# How side-chain changes shape a nanobody's interface with a minor tail protein

The starting design is a 125-residue nanobody (VHH) set against a minor tail protein from Wilnyevirus, possibly just one domain of it.

Target: MSWQVELTKSLDEEGIVAYDVLDSTGHSLRVDVGTRQAIEIYRRGSAIGFSILEWDETGGLISEEHHTSIGLGEPTPVTIPLLVDITTSIYSEYE

Starting design: QVQLVESGGGSVQAGGSLRLSCVASGDLSNVLLYGWFRQAPGKEREGVAALFPSKGSTYYADSVKGRFTVSLDNAKNTVYLQMNSLKPEDTALYYCAAIVRQLSSSGRYIYDPYWGQGTQVTVSA

Modelled complex:
């Protein structure tokens, strides 16, 4: 089971909807927040990064800003709960 | 600044038990998670157990569930790993970690891992 699947399930238990986004750089998870913004959760080397994406009214991407990251290697059942905590903390900023 | 000092490692025969201790000091008010990680020669470091101090919730690697227990004594600022029914594959250098959430000058949270020096556990057949 991939870390993306495990994190998605754990976030769902917290009432947070995440889903896969596949692009030329690989799989990431996205959590919609606020108005036309999303948390993008991705692996870069040994770190899991969290960025905020923002779009304009026409759907054009206008910014991608690094928010935080944590370098503990590939997520496992031991470290997934930390990623949930980080995600919920960011999510609460947009409530 | 968090400092972590592990102790309690050693050699034991398969089926035996050990209890690791990790004494934490410094500014512990923002520790989100205490964890135990291990690294065997030629392998990547892997998470073994984690504890969230605020909720008391715990999480374990599948390979150690039912055999290992992580706990925290808040009065002593000490994290324990009780290891029972030890197997040769548990042989590794065991590290204590603390994940601290800090508010940066930019107003965003950053997450810093702090690590102990490691304590060796060797389980012979």
């Amino acid at each position: 089971m991939s870390w993306q699947v495990e994190l998605t399930k754990s976030l769902d238990e917290e009432g947070i909807v995440a889903y896969d986004v596949l692009d030329s750089t690989g799989h990431s998870l996205r959590v919609d927040v606020g108005t036309r913004q999303a948390i993008e959760i991705y692996r870069r080397g040994s770190a899991i990064g969290f960025s905020i994406l923002e779009w304009d009214e026409t759907g054009g991407l206008i910014s991608e800003e690094h928010h935080t990251s944590i370098g503990l290697g590939e997520p496992t059942p031991v470290t997934i709960p930390l990623l949930v905590d980080i995600t919920t903390s960011i999510y609460s900023e947009y409530e | 600044q968090v400092q972590l000092v592990e102790s309690g490692g050693g050699s034991v025969q398969a089926g035996g038990s050990l209890r690791l201790s990790c004494v934490a000091s410094g500014d512990l008010s923002n520790v989100l998670l205490y964890g135990w990680f291990r690294q065997a020669p030629g392998k990547e470091r892997e998470g073994v157990a984690a504890l969230f101090p605020s909720k008391g919730s715990t999480y374990y690697a599948d390979s150690v569930k039912g055999r290992f227990t992580v706990s925290l004594d808040n009065a002593k600022n000490t994290v324990y790993l009780q290891m029972n029914s030890l197997k040769p594959e548990d042989t590794a250098l065991y590290y204590c970690a603390a994940i601290v959430r800090q508010l940066s000058s930019s107003g965003r949270y950053i997450y810093d891992p702090y690590w102990g020096q490691g304590t060796q556990v060797t389980v012979s057949a």

Numbering runs sequentially along each chain, with no antibody scheme. The binder's CDR1 and CDR2 lie against a helical stretch of the target, with Leu32 on target Asp85, and Phe52 and Tyr59 around target Pro81. CDR3 spans the helix and a strand, placing Tyr111 on target Thr68 and Ile86 and forming a salt bridge from Arg108 to target Glu65. Framework residues Phe37 and Trp115 cover target Thr79 and Leu72, respectively.

All structures and outcomes here are computational predictions, and none has been confirmed by experiment. Each trial alters the best binder so far, called the incumbent, and is compared with it.

## Trial 1: Leu32 to Asn

With Leu32 to Asn in CDR1, predicted affinity is maintained. Leucine rests against target Asp85, whereas the asparagine amide hydrogen bonds to it, and binder Tyr111 picks up target Leu82. A polar partner suits a carboxylate but brings no clear advantage here, so the starting design remains the incumbent.

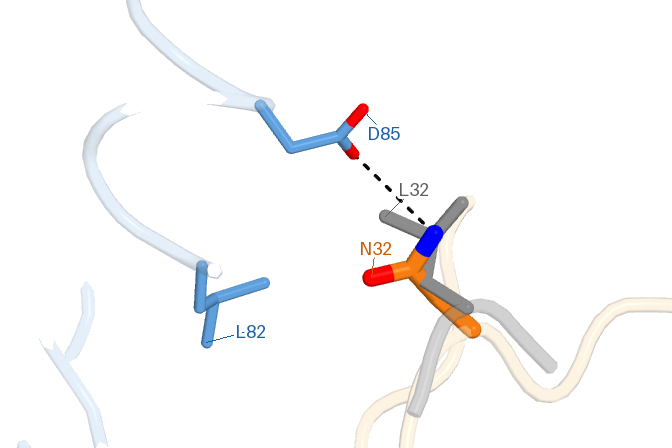
Leu32 to Asn near target Leu82 and Asp85, with the old side chain in gray, the new one in orange and target residues in blue. Each close-up shows one of several predicted models, with close polar atoms joined by dashes; only those that persist from model to model count as bonds in the text.

## Trial 2: Pro53 to Arg, Lys55 to Leu, Ile99 to Leu, Ser104 to Asp

Modelled binding moves sharply downward after these substitutions. Only position 99, in CDR3, holds a steady contact, shifting from target Leu72 to Ile70 while keeping Leu82. The contacts do not explain a drop this large. Losing Pro53 might loosen CDR2, but no substitution is isolated.

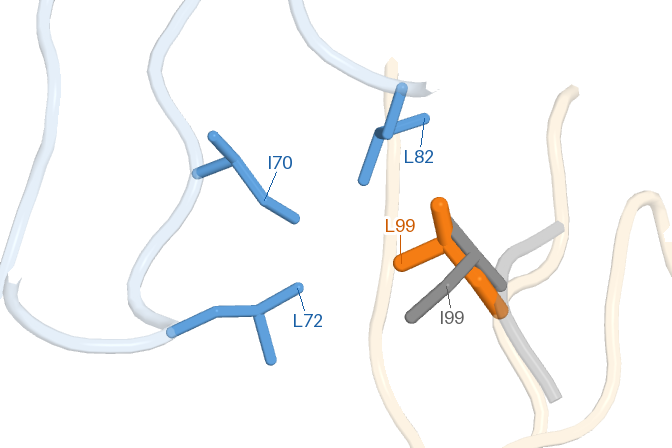
Ile99 to Leu beside target Ile70, Leu72 and Leu82.

## Trial 3: Phe52 to Tyr

With Phe52 to Tyr in CDR2, binding is expected to stay level with the incumbent. The ring still covers target Pro81 and Leu82, and the added hydroxyl hydrogen bonds to the target backbone at Val78 and Leu82. Those bonds may only repay the cost of taking the hydroxyl out of water. The substitution is not kept.

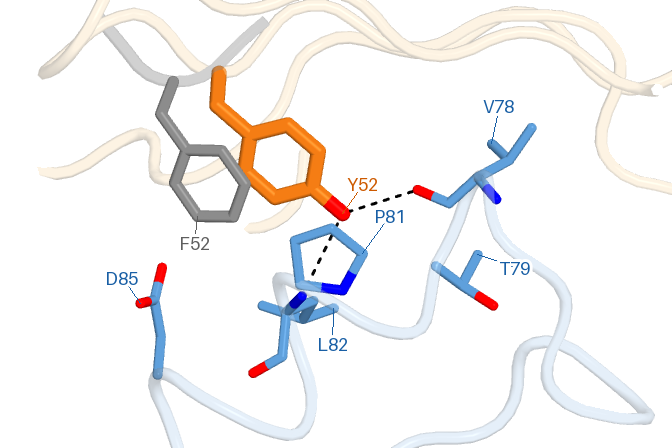
Phe52 to Tyr with target Val78, Pro81 and Leu82.

## Trial 4: Tyr59 to Phe, Tyr111 to Arg

Predicted affinity decreases greatly with this pair. Phe59 preserves the CDR2 contact with target Pro81. Arg111 keeps target Ile86 and forms a salt bridge with Asp85, but gives up Thr68. Replacing a ring between strand and helix with a flexible, charged chain is the likelier cause, though the two effects cannot be separated.

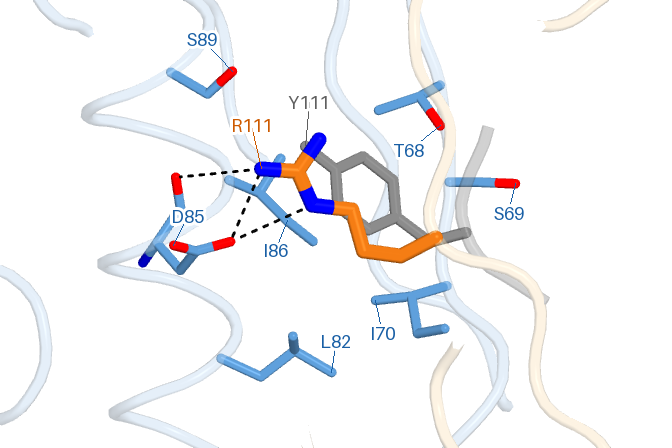
Tyr111 to Arg among target Thr68, Asp85 and Ile86.

## Trial 5: Tyr59 to Trp

Per the model, Tyr59 to Trp sends binding far below the incumbent. Tyrosine lies on target Pro81, while tryptophan meets Leu72 and Thr79 instead. This suggests the binder settles differently on the target, which may matter more than the local fit of the larger ring.

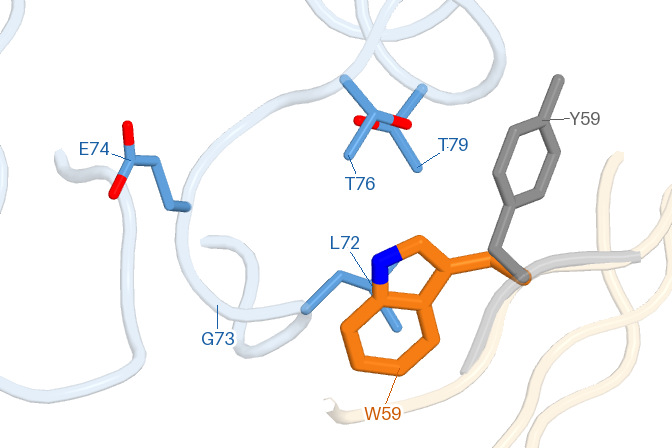
Tyr59 to Trp near target Leu72 and Thr79, with the old binder overlaid on the new pose.

## Trial 6: Leu33 to Phe, Pro113 to Leu

Binding is expected to increase with this pair. In CDR1, Leu33 only grazes target Leu82, while phenylalanine packs against it. In CDR3, position 113 moves from target Ile70 to the loop residues Gly71 and Leu72. Binder Tyr111 now reaches target Ile70, and Tyr109 reaches Ser89. Fuller coverage of nonpolar surface is a plausible reason, and both substitutions enter the new incumbent.

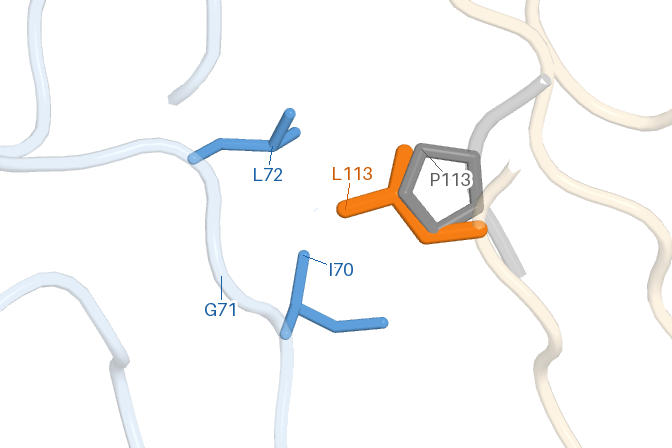
Pro113 to Leu beside target Ile70, Gly71 and Leu72.

## Trial 7: Ser57 to His, Tyr111 to Asp

Computed affinity decreases steeply here. Position 57 in CDR2 has no lasting contact in either form. Tyr111 lies across target Thr68, Ile70 and Ile86 and hydrogen bonds to Ser89, but aspartate offers only a backbone hydrogen bond to Thr68. Binder Arg101 loses its salt bridge with target Asp85, and Leu32 loses its packing. A short acid probably suits neither the isoleucines nor the nearby negative charge.

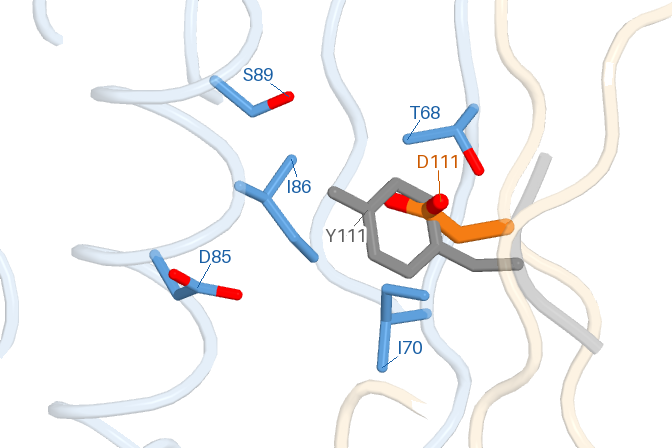
Tyr111 to Asp among target Thr68, Ile70, Asp85, Ile86 and Ser89.

## Trial 8: Ala50 to Phe, Tyr111 to Trp

Modelled binding moves downward after these enlargements. Alanine in CDR2 scarcely reaches target Val78, while Phe50 packs against Val78 and Thr79. Trp111 adds target Ile90 and a hydrogen bond to Asp85, but loses Ile70 and the bond to Ser89. Binder Leu32 slips off target Leu82, and Leu113 off Gly71, so the added bulk may displace neighboring contacts.

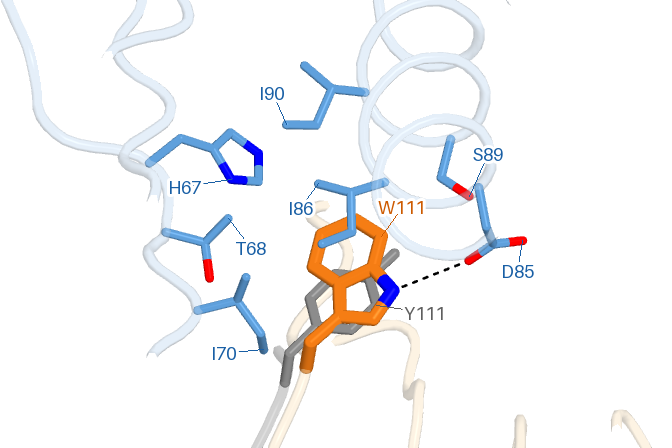
Tyr111 to Trp with target Thr68, Ile70, Asp85, Ile86 and Ile90.

## Trial 9: Tyr59 to Trp, Arg101 to Lys

This variant is expected to bind about as well as the incumbent, which stays in place. Lys101 in CDR3 preserves the salt bridge to target Asp85 and adds a hydrogen bond to Ser89, although binder residues 32 and 33 leave target Leu82. Tryptophan remains on target Pro81 this time, so its effect in trial 5 apparently depends on the surrounding sequence or pose.

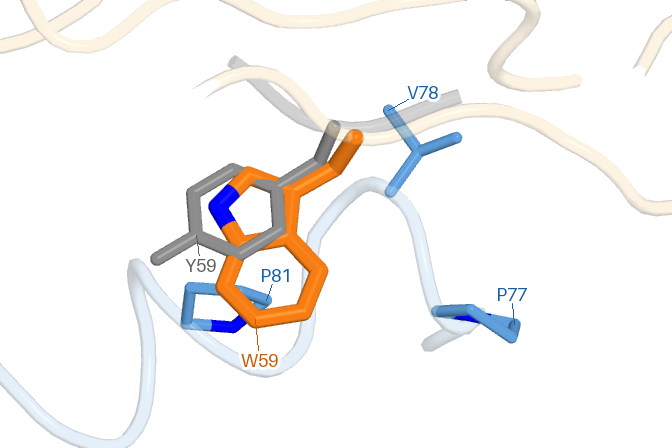
Tyr59 to Trp beside target Pro77, Val78 and Pro81.

## Trial 10: Ile99 to Tyr, Tyr109 to Trp, Tyr111 to Phe, Leu113 to Ile

Predicted affinity is maintained across these CDR3 substitutions, and none is kept. Tyr99 trades target Ile70 for Asp85 and Ile86, while Ile113 takes up Ile70. Trp109 extends along the target helix to Ser92 and Glu93. Phe111 lacks the bond to target Ser89 but still covers Thr68 and Ile86, suggesting that the ring matters more than its hydroxyl. Binder Arg108 swaps target Glu65 for Glu93, and gains and losses seem to cancel.

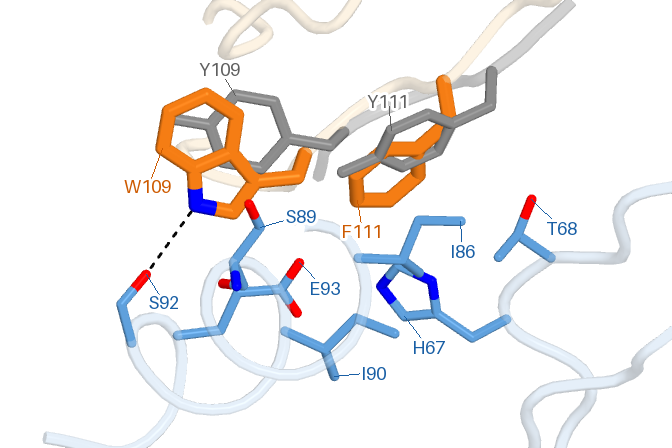
Tyr111 to Phe and Tyr109 to Trp with target Thr68, Ile86, Ser89, Ser92 and Glu93.

## Trial 11: Tyr109 to His

In the model, Tyr109 to His moves binding neither up nor down. Packing against target Ser89 gives way to a hydrogen bond with it. The smaller, more polar ring looks like an even trade beside serine, and the incumbent keeps tyrosine.

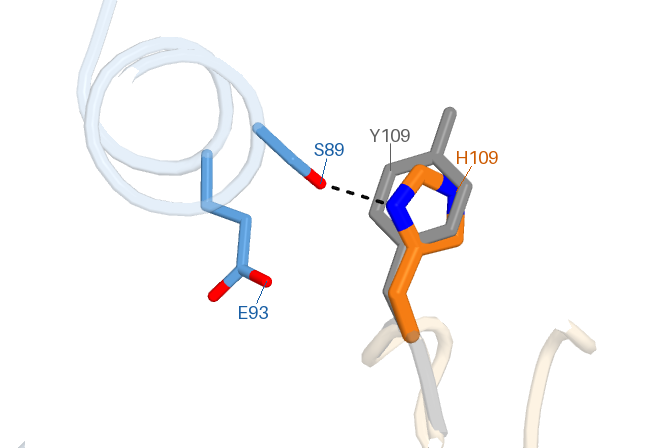
Tyr109 to His near target Ser89 and Glu93.

## Trial 12: Arg101 to Leu, Arg108 to Lys, Tyr109 to Phe, Tyr111 to Gln

Binding is expected to fall far below the incumbent. Lys108 retains the salt bridge to target Glu65, and Phe109 adds packing on His67 and Ile90. However, Leu101 cannot pair with target Asp85, and Gln111 keeps only Ile70, abandoning Thr68, Ile86 and Ser89. Those losses are the likeliest explanation, although neither is tested alone.

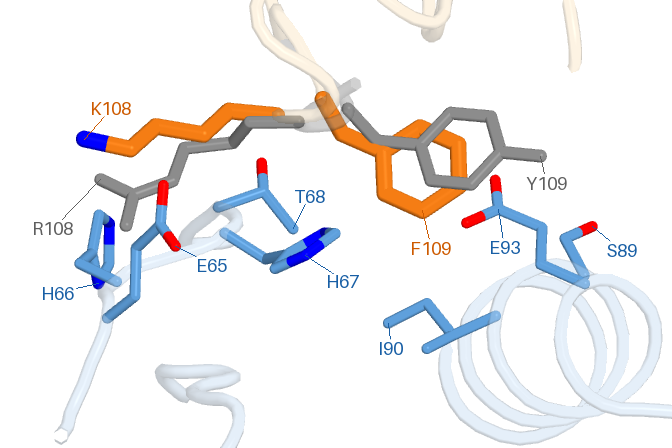
Tyr109 to Phe and Arg108 to Lys near target Glu65, His67, Ser89 and Ile90, with the old binder overlaid on the new pose.

## Trial 13: Leu32 to Val, Phe52 to Tyr, Ile99 to Val, Tyr109 to His

Predicted affinity increases, and all these substitutions pass into the new incumbent. Val32 withdraws from target Asp85 and only brushes Leu82, while Val99 keeps Ile70 and Leu82. Tyr52 again bonds to the target backbone, and His109 to Ser89. Binder Phe33 gains target Leu72 and Thr79, and Ala50 gains Val78, though Tyr111 leaves Thr68 and Ile70.

The smaller valines may let this face settle closer. Tyr52 and His109 were each neutral alone in earlier trials, but the credit still belongs to the combination.

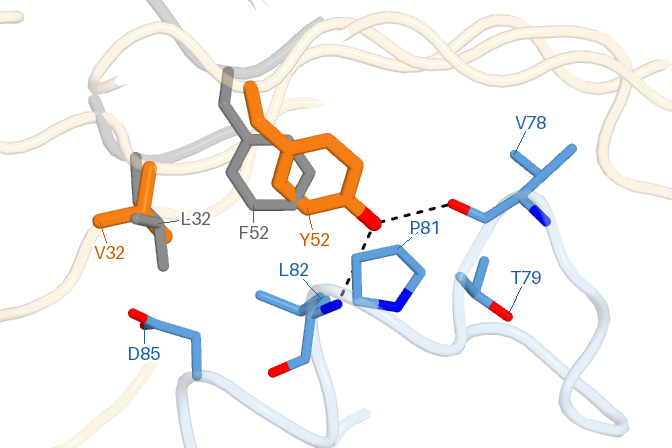
Phe52 to Tyr and Leu32 to Val with target Val78, Pro81, Leu82 and Asp85.

## Trial 14: Tyr59 to Asp, Val99 to Phe

Modelled binding moves steeply downward with this pair. Asp59 makes only glancing contact with target Pro81, where tyrosine packed. Phe99 adds target Ile86, but binder Phe33 and Ala50 lose the contacts gained in trial 13. Uncovering the proline, crowding at position 99, or both could be responsible.

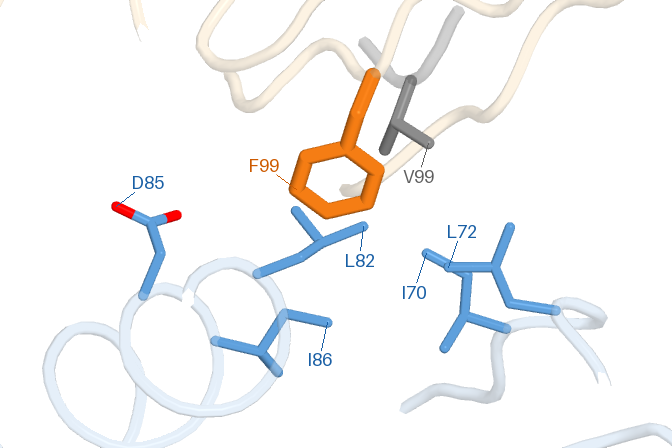
Val99 to Phe among target Ile70, Leu72, Leu82 and Ile86.

## Trial 15: Tyr59 to Glu

With Tyr59 to Glu, binding is expected to stay level, and tyrosine is retained. Glutamate keeps target Pro81 and adds Val78, presumably through its methylene groups. Position 59 therefore seems not to require a ring, and negative charge alone is unlikely to explain trial 14.

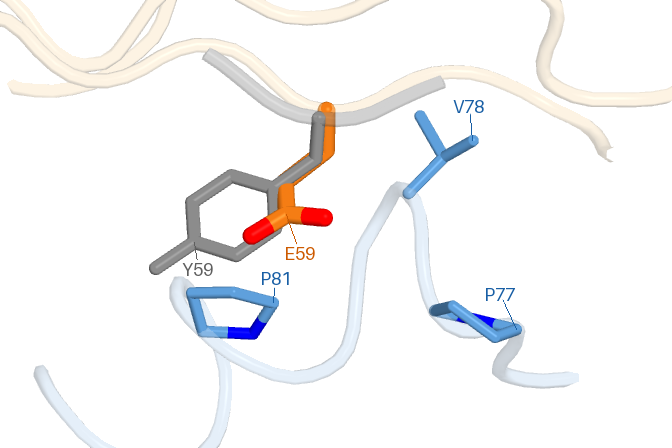
Tyr59 to Glu beside target Pro77, Val78 and Pro81.

## Trial 16: Tyr52 to Trp

Predicted affinity holds steady after Tyr52 to Trp, so the incumbent stands. The indole covers target Pro81, Leu82 and now Asp85, but lacks tyrosine's bonds to the backbone. Binder Phe33 and Ala50 again lose their recent contacts, so that loss alone need not be costly.

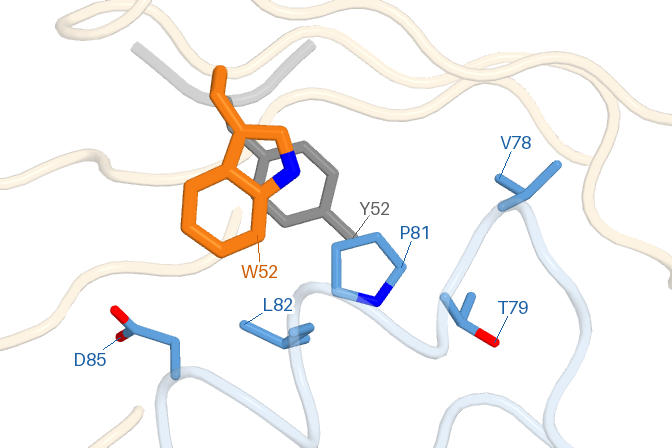
Tyr52 to Trp with target Pro81, Leu82 and Asp85.

## Trial 17: Val100 to Thr

Per the model, Val100 to Thr moves binding upward, and it is kept. Neither side chain has a steady contact with the target. Further along CDR3, His109 gains hydrogen bonds to target Glu93 and the backbone of Ser89, while binder Phe33 leaves target Thr79 and Tyr111 leaves Leu82. Threonine resembles valine in shape but carries a hydroxyl, so it may act indirectly by adjusting the loop.

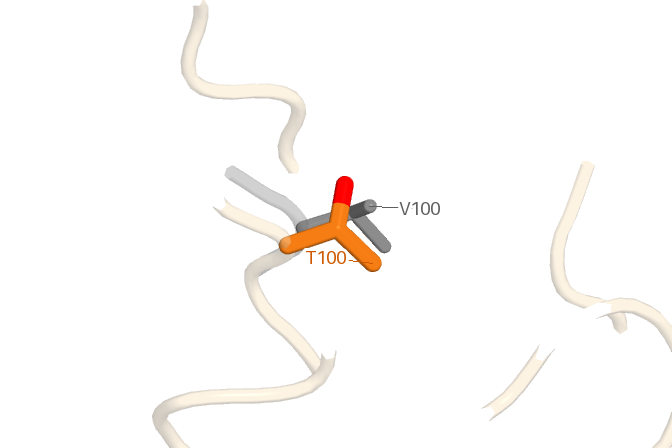
Val100 to Thr, with no target residue close enough to be drawn.

## The final design and what the target favors

The best design overall comes from trial 17 and carries Val32, Phe33, Tyr52, Val99, Thr100, His109 and Leu113. It is predicted to bind far better than the start, with a confidently modelled interface.

Final design: QVQLVESGGGSVQAGGSLRLSCVASGDLSNVVFYGWFRQAPGKEREGVAALYPSKGSTYYADSVKGRFTVSLDNAKNTVYLQMNSLKPEDTALYYCAAVTRQLSSSGRHIYDLYWGQGTQVTVSA

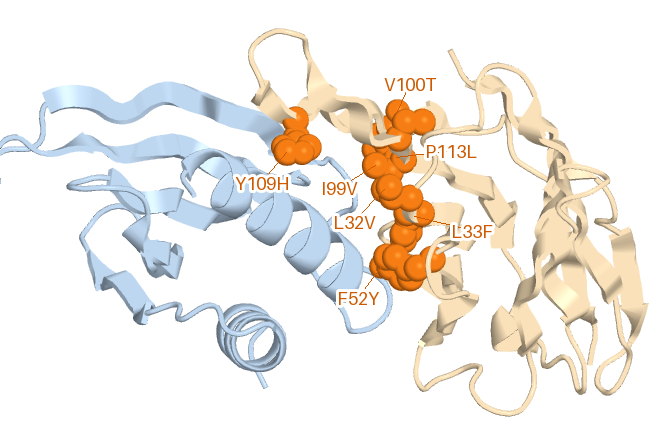
The whole final complex, with the target in pale blue, the binder in pale orange and side chains that differ from the start as orange spheres.

The predictions favor nonpolar coverage of target Ile70, Leu72 and Leu82, supplied by binder Phe33, Val99 and Leu113 with framework Phe37 and Trp115. At target Pro81, they favor an aromatic ring at binder position 52 and a side chain at 59 long enough to reach the proline.

Around this patch, they favor a positive charge at binder position 101 for target Asp85 and another at 108 for Glu65. Histidine at 109 suits target Ser89 and Glu93, supported by threonine at 100. Position 111 appears to need a tyrosine-sized ring over target Ile86.

The main thing to avoid is a charged or polar, nonaromatic residue at 111. Every such variant fares far worse in the model, though always alongside other substitutions. The predictions also counsel against enlarging positions 50 and 111 together, or adding bulk and hydrogen bonds simply to collect more contacts.